The target was a DUF2187 domain-containing protein from Bacillus.

Target sequence: MQAKIGETIVFERDGMEITGIVIKKYERSILIEIVTVMGGDFPYDRTVVNHKKYRLCIDKNKWETFYV

Starting nanobody, numbered sequentially along the chain: QVQLVESGGGLVQAGDSLRLSCAASGRTFGEGLMGWFRQALGKEREFVAVINWSGLFTYYTDSVKGRFTISRDNAKNTVYLQMNSLKPEDTAVYYCARRAPGKAGYFYEASVYAYWGQGTQVTVSS

Predicted starting complex, target first:
Amino acid sequence: MQAKIGETIVFERDGMEITGIVIKKYERSILIEIVTVMGGDFPYDRTVVNHKKYRLCIDKNKWETFYV
Amino acid sequence: QVQLVESGGGLVQAGDSLRLSCAASGRTFGEGLMGWFRQALGKEREFVAVINWSGLFTYYTDSVKGRFTISRDNAKNTVYLQMNSLKPEDTAVYYCARRAPGKAGYFYEASVYAYWGQGTQVTVSS
Repeated sequence: MQAKIGETIVFERDGMEITGIVIKKYERSILIEIVTVMGGDFPYDRTVVNHKKYRLCIDKNKWETFYV
Repeated sequence: QVQLVESGGGLVQAGDSLRLSCAASGRTFGEGLMGWFRQALGKEREFVAVINWSGLFTYYTDSVKGRFTISRDNAKNTVYLQMNSLKPEDTAVYYCARRAPGKAGYFYEASVYAYWGQGTQVTVSS
């Protein structure tokens, strides 16, 4: 499963839960703009995330991660 | 080294429209989340709307959905809040804010915003 530009994703890194908006796709990863960081400070506005490391966020109205 | 200046506030009647502007200084400032908050007399500052740099993400508090539109012009480092169908309950000082890069918390929480304008008063009479 690969996120599309404009979709919201969530991933975990270094004990943080980070949510962002996809702004560019690469073959193995996506570039996101960060919207929410939980569990620490992540001092960047953007980051690259491998396609195997993120999940799509379904509920855009609450901005909480939905895990299966 | 980041300054935000709001403008466009005023006194209007219920049902009127206003457009607020927030001019930002600093190159890196325009690349982060920008939000509008408001504070009515005697109340806590509350979230109104947010937009990201690309414009692909916007979010509104429920009481303004369908009436307010946030937008931005990155060439001018300016964020706008178009306020339609104004109600007396919208009366407040409106603040423009820029999120601290990577600050922990949700985008609707005032505590994740590091830079604030001085505010512009919006008064809606019946």

All structures and binding effects described here were computed, not measured.

## Mutant 1: position 54

Introduced into the starting binder, S to D at position 54 was predicted to be neutral for binding. In CDR2, S54 had hydrogen-bonded to target E33 through backbone and side chain, whereas D54 only grazed target I23 and E33. New contacts elsewhere, including a salt bridge from binder R99 to target D45, may have offset the loss. The starting design remained the current lead.

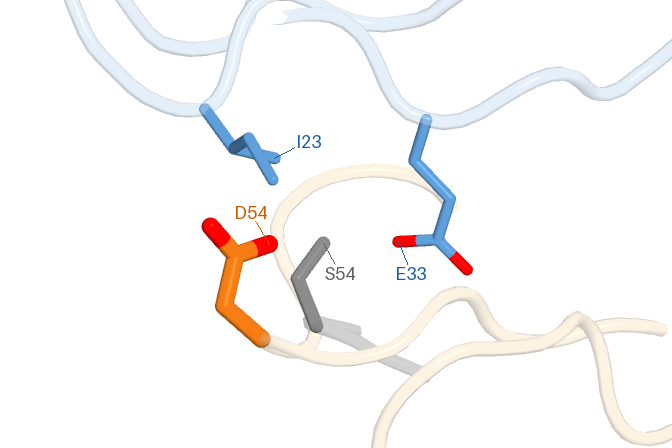
S to D at position 54, with the old side chain gray, the new one orange, and target I23 and E33 blue. Only one of the repeated predictions is pictured each time, with dashes for its possible hydrogen bonds; some don't hold up in repeat predictions, and the text doesn't count them.

## Mutant 2: position 107

What F to P at position 107 produced was tighter predicted binding. Either residue at this CDR3 site rested against target V35 and W63. Elsewhere, binder Y59 left target W63, while binder R99 gained hydrogen bonds to the backbone of target I34 and V35 and a salt bridge to D45. Proline restricts the backbone and may have helped by shaping the loop. This mutant became the current lead.

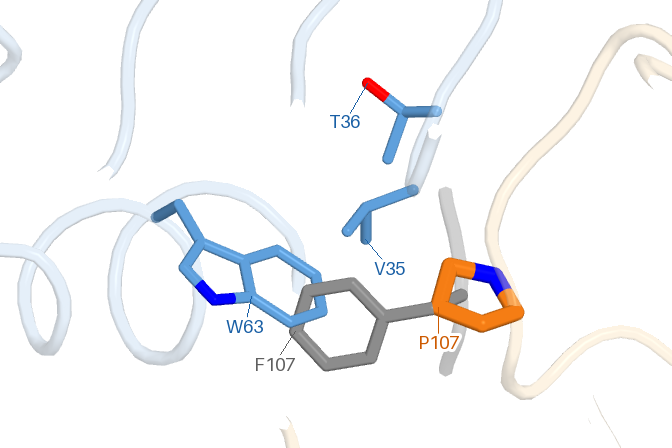
F to P at position 107, beside target V35, T36 and W63.

## Mutant 3: position 56

The mutant with L to W at position 56 was modelled as a looser binder than the current lead. In CDR2, L56 had lain against target I21; tryptophan kept that contact and also reached target I5 and G6. The wider contact did not explain the decline, and L56 was retained.

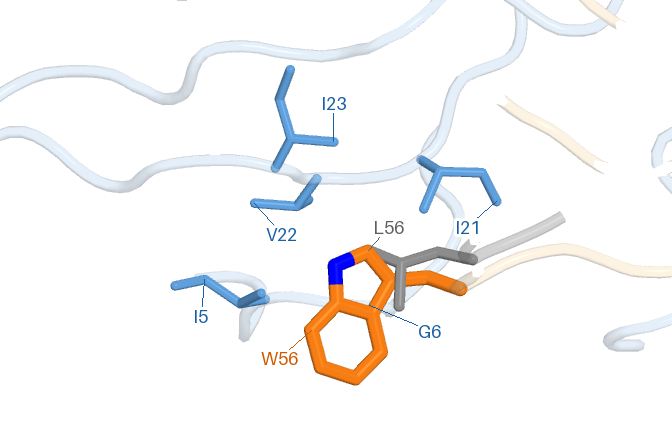
L to W at position 56, near target I5, G6 and I21.

## Mutant 4: position 59

As a variant of the current lead, Y to F at position 59 was predicted to bind about equally well. CDR2 residue Y59 had touched target E64, and F59, lacking the hydroxyl, also met target W63 and Y67. Binder F47 and T61 engaged target Y67 too. These additions brought no clear benefit, and the replacement was not kept.

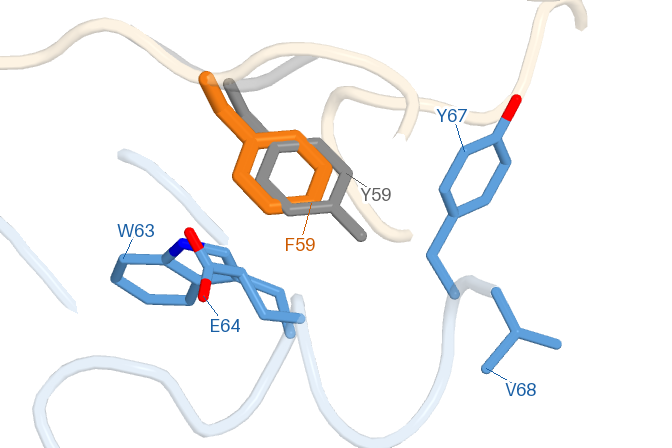
Y to F at position 59, with target W63, E64 and Y67.

## Mutant 5: position 102

For G to L at position 102, the computed affinity declined. In CDR3, G102 had formed main-chain hydrogen bonds with the backbone of target F42 and Y44; leucine merely leaned on F42. Binder P101 also lost contact with target Y44 and D45, and binder R99 lost its salt bridge. A side chain here probably obstructed the close approach of the backbones. G102 stayed.

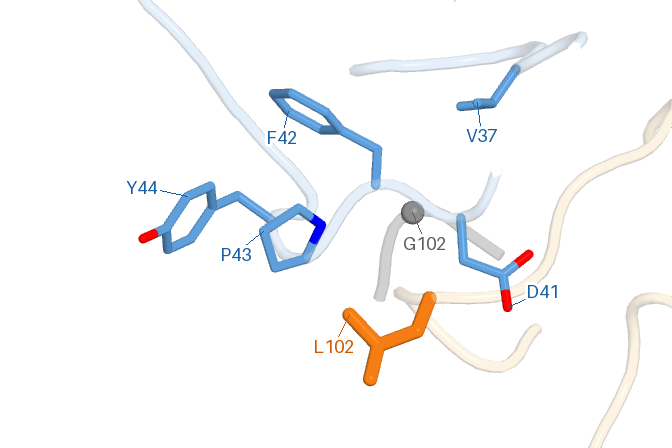
G to L at position 102, alongside target F42, P43 and Y44.

## Mutant 6: position 99

Introduced into the current lead, R to M at position 99 was a large predicted setback. This CDR3 arginine had hydrogen-bonded to the backbone of target I34 and V35 and paired with D45. The mutant could not be placed reliably on the target, so its contacts were unknown. Methionine lacks both the charge and the side-chain donors of arginine, a plausible cause. The replacement was dropped.

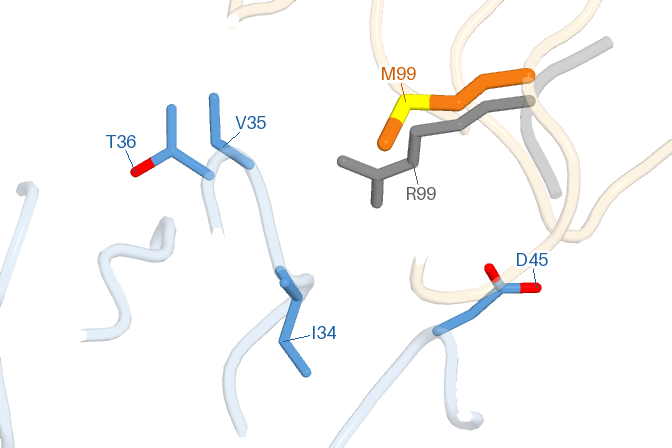
R to M at position 99, with target I34, V35 and D45.

## Mutant 7: position 101

What P to R at position 101 produced was weaker modelled binding. P101, in CDR3, had sat against target Y44 and D45. Arginine kept those contacts, reached target P43 and formed a salt bridge with D45. However, binder R99 lost its own bridge to D45, and binder G102 lost its backbone bond to target Y44. The disturbance to its neighbours apparently outweighed the gain, and the current lead stood.

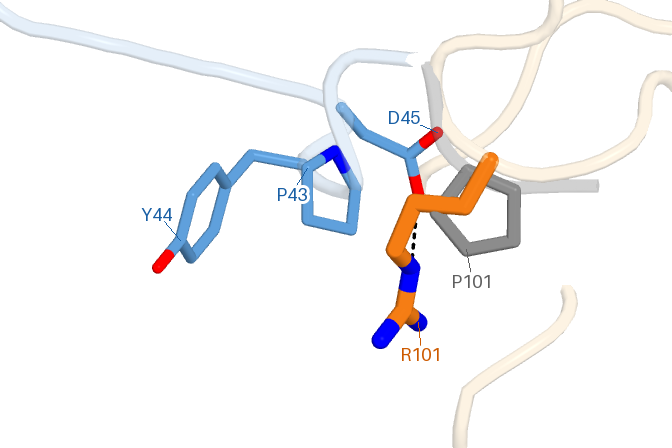
P to R at position 101, beside target P43, Y44 and D45.

## Mutant 8: position 105

With G to I at position 105, the binder was predicted to be far looser than the current lead. G105 in CDR3 had hydrogen-bonded to target V37, backbone to backbone. No dependable bound arrangement emerged for the mutant. A branched side chain may have left no room for that pairing, or disfavored the loop shape it needed. G105 was retained.

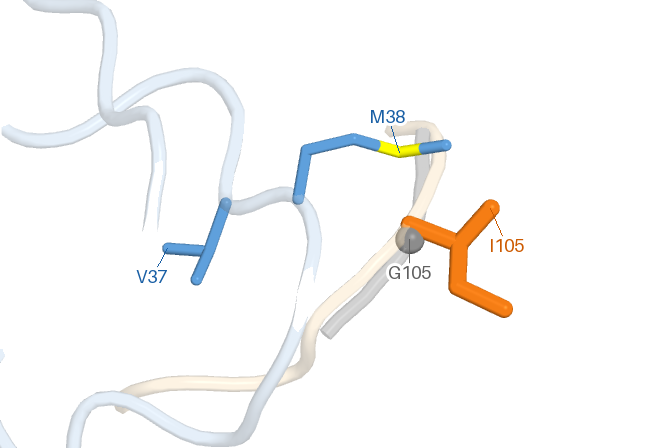
G to I at position 105, near target V37 and M38.

## Mutant 9: position 101

As a variant of the current lead, P to G at position 101 was a stronger binder in the predictions. Proline's packing against target Y44 and D45 gave way to a hydrogen bond from the glycine backbone to D45. Binder K103 gained contact with target D41, while binder R98 lost a salt bridge to target D45. Glycine's flexibility and free backbone NH probably allowed a better fit. This became the current lead, carrying G101 and P107.

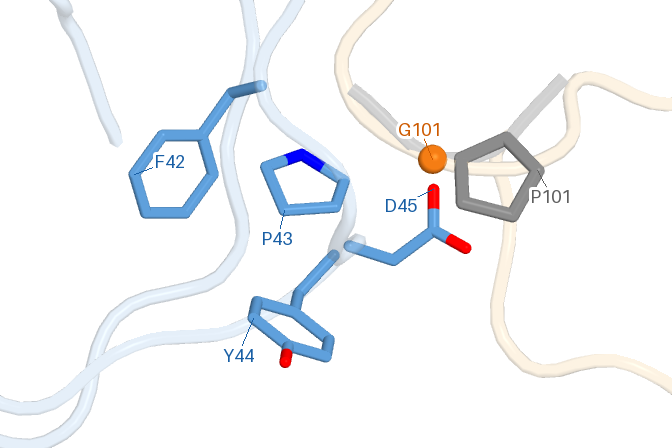
P to G at position 101, along target F42 through D45.

## Mutant 10: position 107

For P to I at position 107, the predicted affinity fell. Proline had touched target V35 and W63, but isoleucine reached only V35. Binder Y106 lost target T36 and binder R99 lost its salt bridge, despite new packing by binder Y59 and A104. Isoleucine seemed unable to supply proline's loop geometry, so P107 stayed.

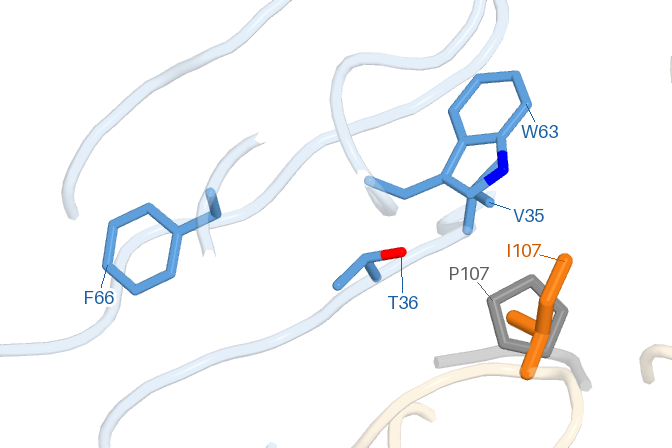
P to I at position 107, with target V35, T36 and W63.

## Mutant 11: position 107

Introduced into the current lead, P to M at position 107 was a major setback for computed binding. Methionine also held target V35 and lost W63. Although some contacts formed elsewhere, hydrogen bonds vanished between binder S54 and target E33 and between binder R99 and target I34. Losing the rigid ring may have shifted how both CDR2 and CDR3 sat. The mutant was set aside.

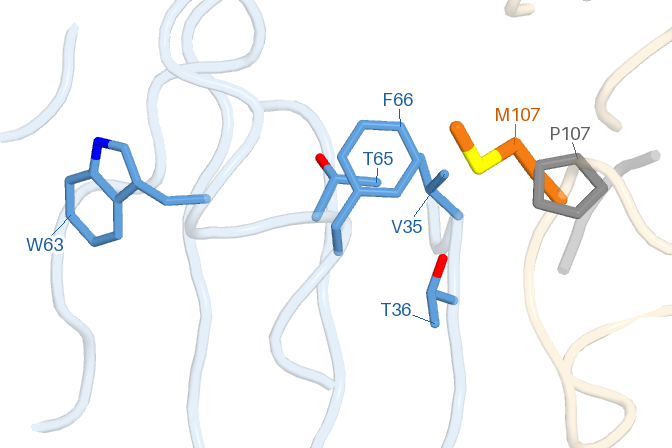
P to M at position 107, near target V35, W63 and F66.

## Mutant 12: position 99

What R to K at position 99 produced was much weaker predicted binding. Arginine had bonded to the backbone of target I34 and V35 and bridged to D45, whereas lysine scarcely reached V35 and D45. Binder S54 also lost its bonds to target E33. Taken with the methionine result, this suggested that neither charge nor a long side chain could stand in for the guanidinium group. R99 was kept.

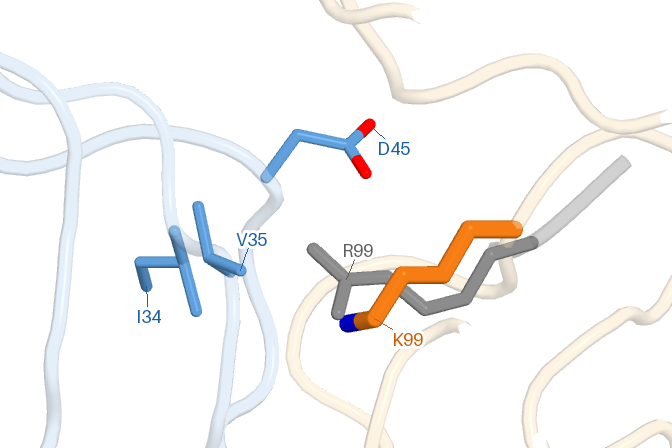
R to K at position 99, beside target I34, V35 and D45.

## Mutant 13: position 54

The mutant with S to E at position 54 was expected to bind more loosely than the current lead. Glutamate contacted target I23 and formed a salt bridge with target R46, but replaced serine's hydrogen bonds to target E33 with a nearby like charge. Binder W53 lost its backbone bond to E33 as well. Repulsion and lost bonds likely outweighed the new bridge, and S54 remained.

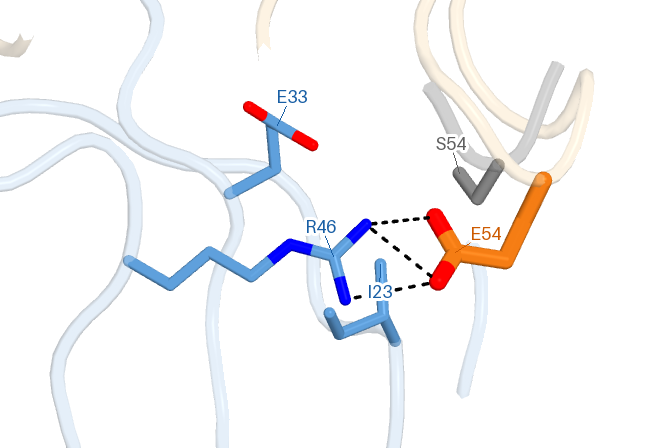
S to E at position 54, among target I23, E33 and R46.

## Mutant 14: position 31

As a variant of the current lead, E to D at position 31 was modelled as about equally effective. In CDR1, E31 had only brushed target E33, D45 and R46, while the shorter aspartate made a salt bridge with R46. Such pairs can cost about as much in lost hydration as they return, which may have applied here. The replacement was not carried forward.

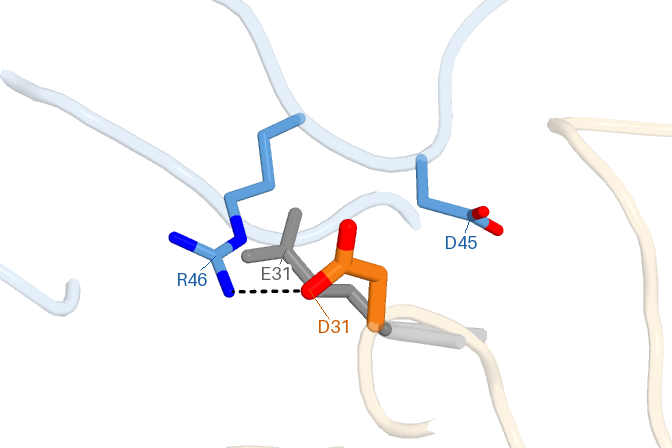
E to D at position 31, with target D45 and R46.

## Mutant 15: position 54

For S to G at position 54, the computed affinity dropped sharply. Serine's hydrogen bonds to target E33 disappeared, leaving only marginal contact. Binder K103 left target D41, and the bridge to target D45 passed from binder R99 to R98. The hydroxyl probably helped anchor CDR2, although the neutral aspartate result in the starting design suggested that its loss could sometimes be offset. S54 was kept.

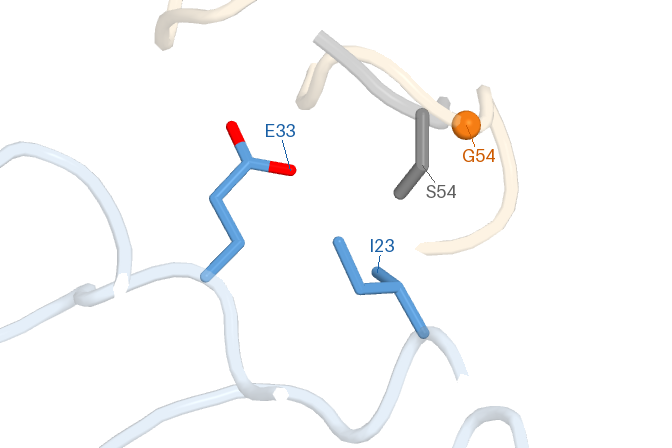
S to G at position 54, near target I23 and E33.

## Mutant 16: position 101

Introduced into the current lead, G to M at position 101 was a large setback for predicted binding. Methionine lay across target P43, Y44 and D45 but lacked glycine's backbone bond to D45. Binder K103 lost target D41 and, as with arginine here, binder G102 lost its bond to target Y44. Long side chains appeared to disrupt the backbone pairing. G101 stayed.

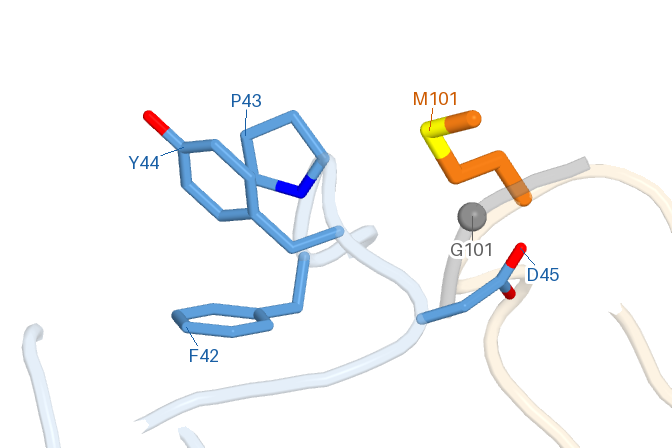
G to M at position 101, alongside target P43, Y44 and D45.

## Mutant 17: position 104

What A to Y at position 104 produced was essentially unaltered predicted binding. This CDR3 position kept its backbone hydrogen bond to target D41, and the ring added contact with target M38. The main chain seemed to matter more than the side chain here. The current lead was unchanged.

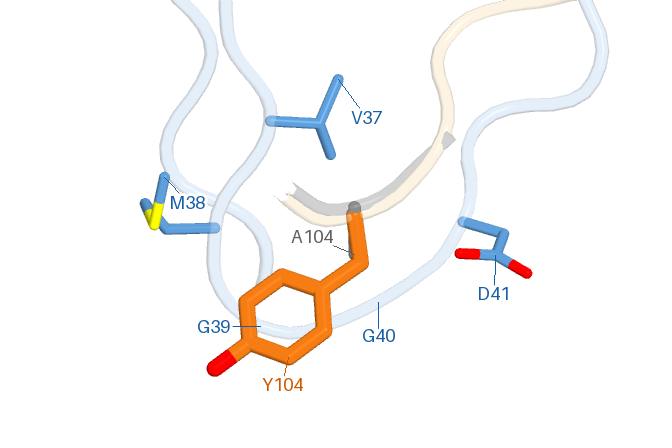
A to Y at position 104, beside target M38, G40 and D41.

## Mutant 18: position 52

With N to S at position 52, the binder was predicted to be tighter than the current lead. In CDR2, N52 had both hydrogen-bonded to and pressed against target E33; serine kept just the hydrogen bond. Binder R99 lost its salt bridge to target D45. The smaller residue may have fitted more easily, but the contacts alone did not explain the gain. The replacement was kept.

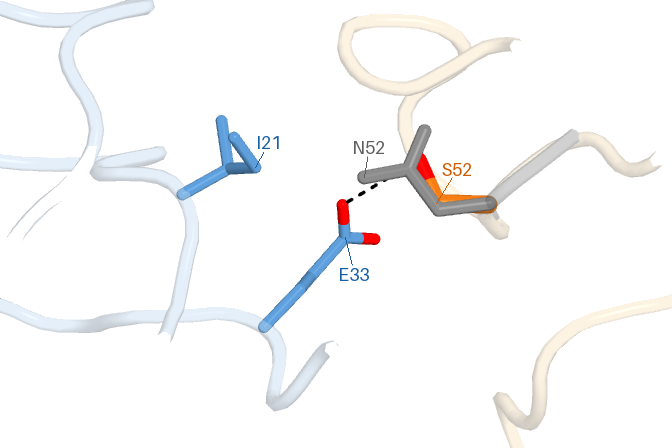
N to S at position 52, with target I21 and E33.

## What the predictions favored

The best design combined N to S at position 52, P to G at position 101 and F to P at position 107. It was predicted to bind far better than the start, with a confidently modelled interface.

Final sequence: QVQLVESGGGLVQAGDSLRLSCAASGRTFGEGLMGWFRQALGKEREFVAVISWSGLFTYYTDSVKGRFTISRDNAKNTVYLQMNSLKPEDTAVYYCARRAGGKAGYPYEASVYAYWGQGTQVTVSS

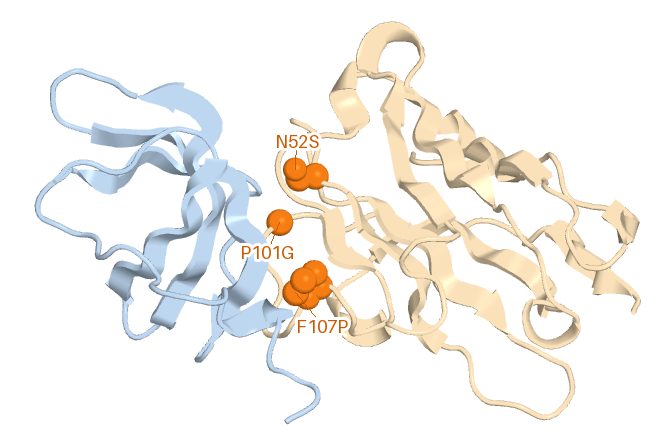
The final complex, with the target pale blue, the binder pale orange, and side chains that differ from the start as orange spheres.

The predictions favored a CDR3 that met the target with its backbone. Glycines at binder positions 101, 102 and 105 bonded to target D45, to F42 and Y44, and to V37, respectively, and every larger residue tried there fared worse. Position 104 tolerated a ring. Position 99 called for arginine, apparently for its bonds to the backbone of target I34 and V35, since the best design lacked its salt bridge. At position 107, against target V35 and W63, proline outperformed phenylalanine, isoleucine and methionine.

In CDR2, the predictions favored small hydrogen-bond donors around target E33, namely serines at positions 52 and 54. Binder L56, F57, Y59, Y106 and Y108 covered largely hydrophobic target surface, including I21, I23, V35, M38, W63 and F66, while binder E31 and K103 paired with target R46 and D41.

The predictions disfavored bulk at the CDR3 glycines, replacement of R99, glutamate or glycine at position 54, and tryptophan at position 56. Added packing or a new salt bridge was no assurance of better predicted binding, particularly when it displaced backbone hydrogen bonds.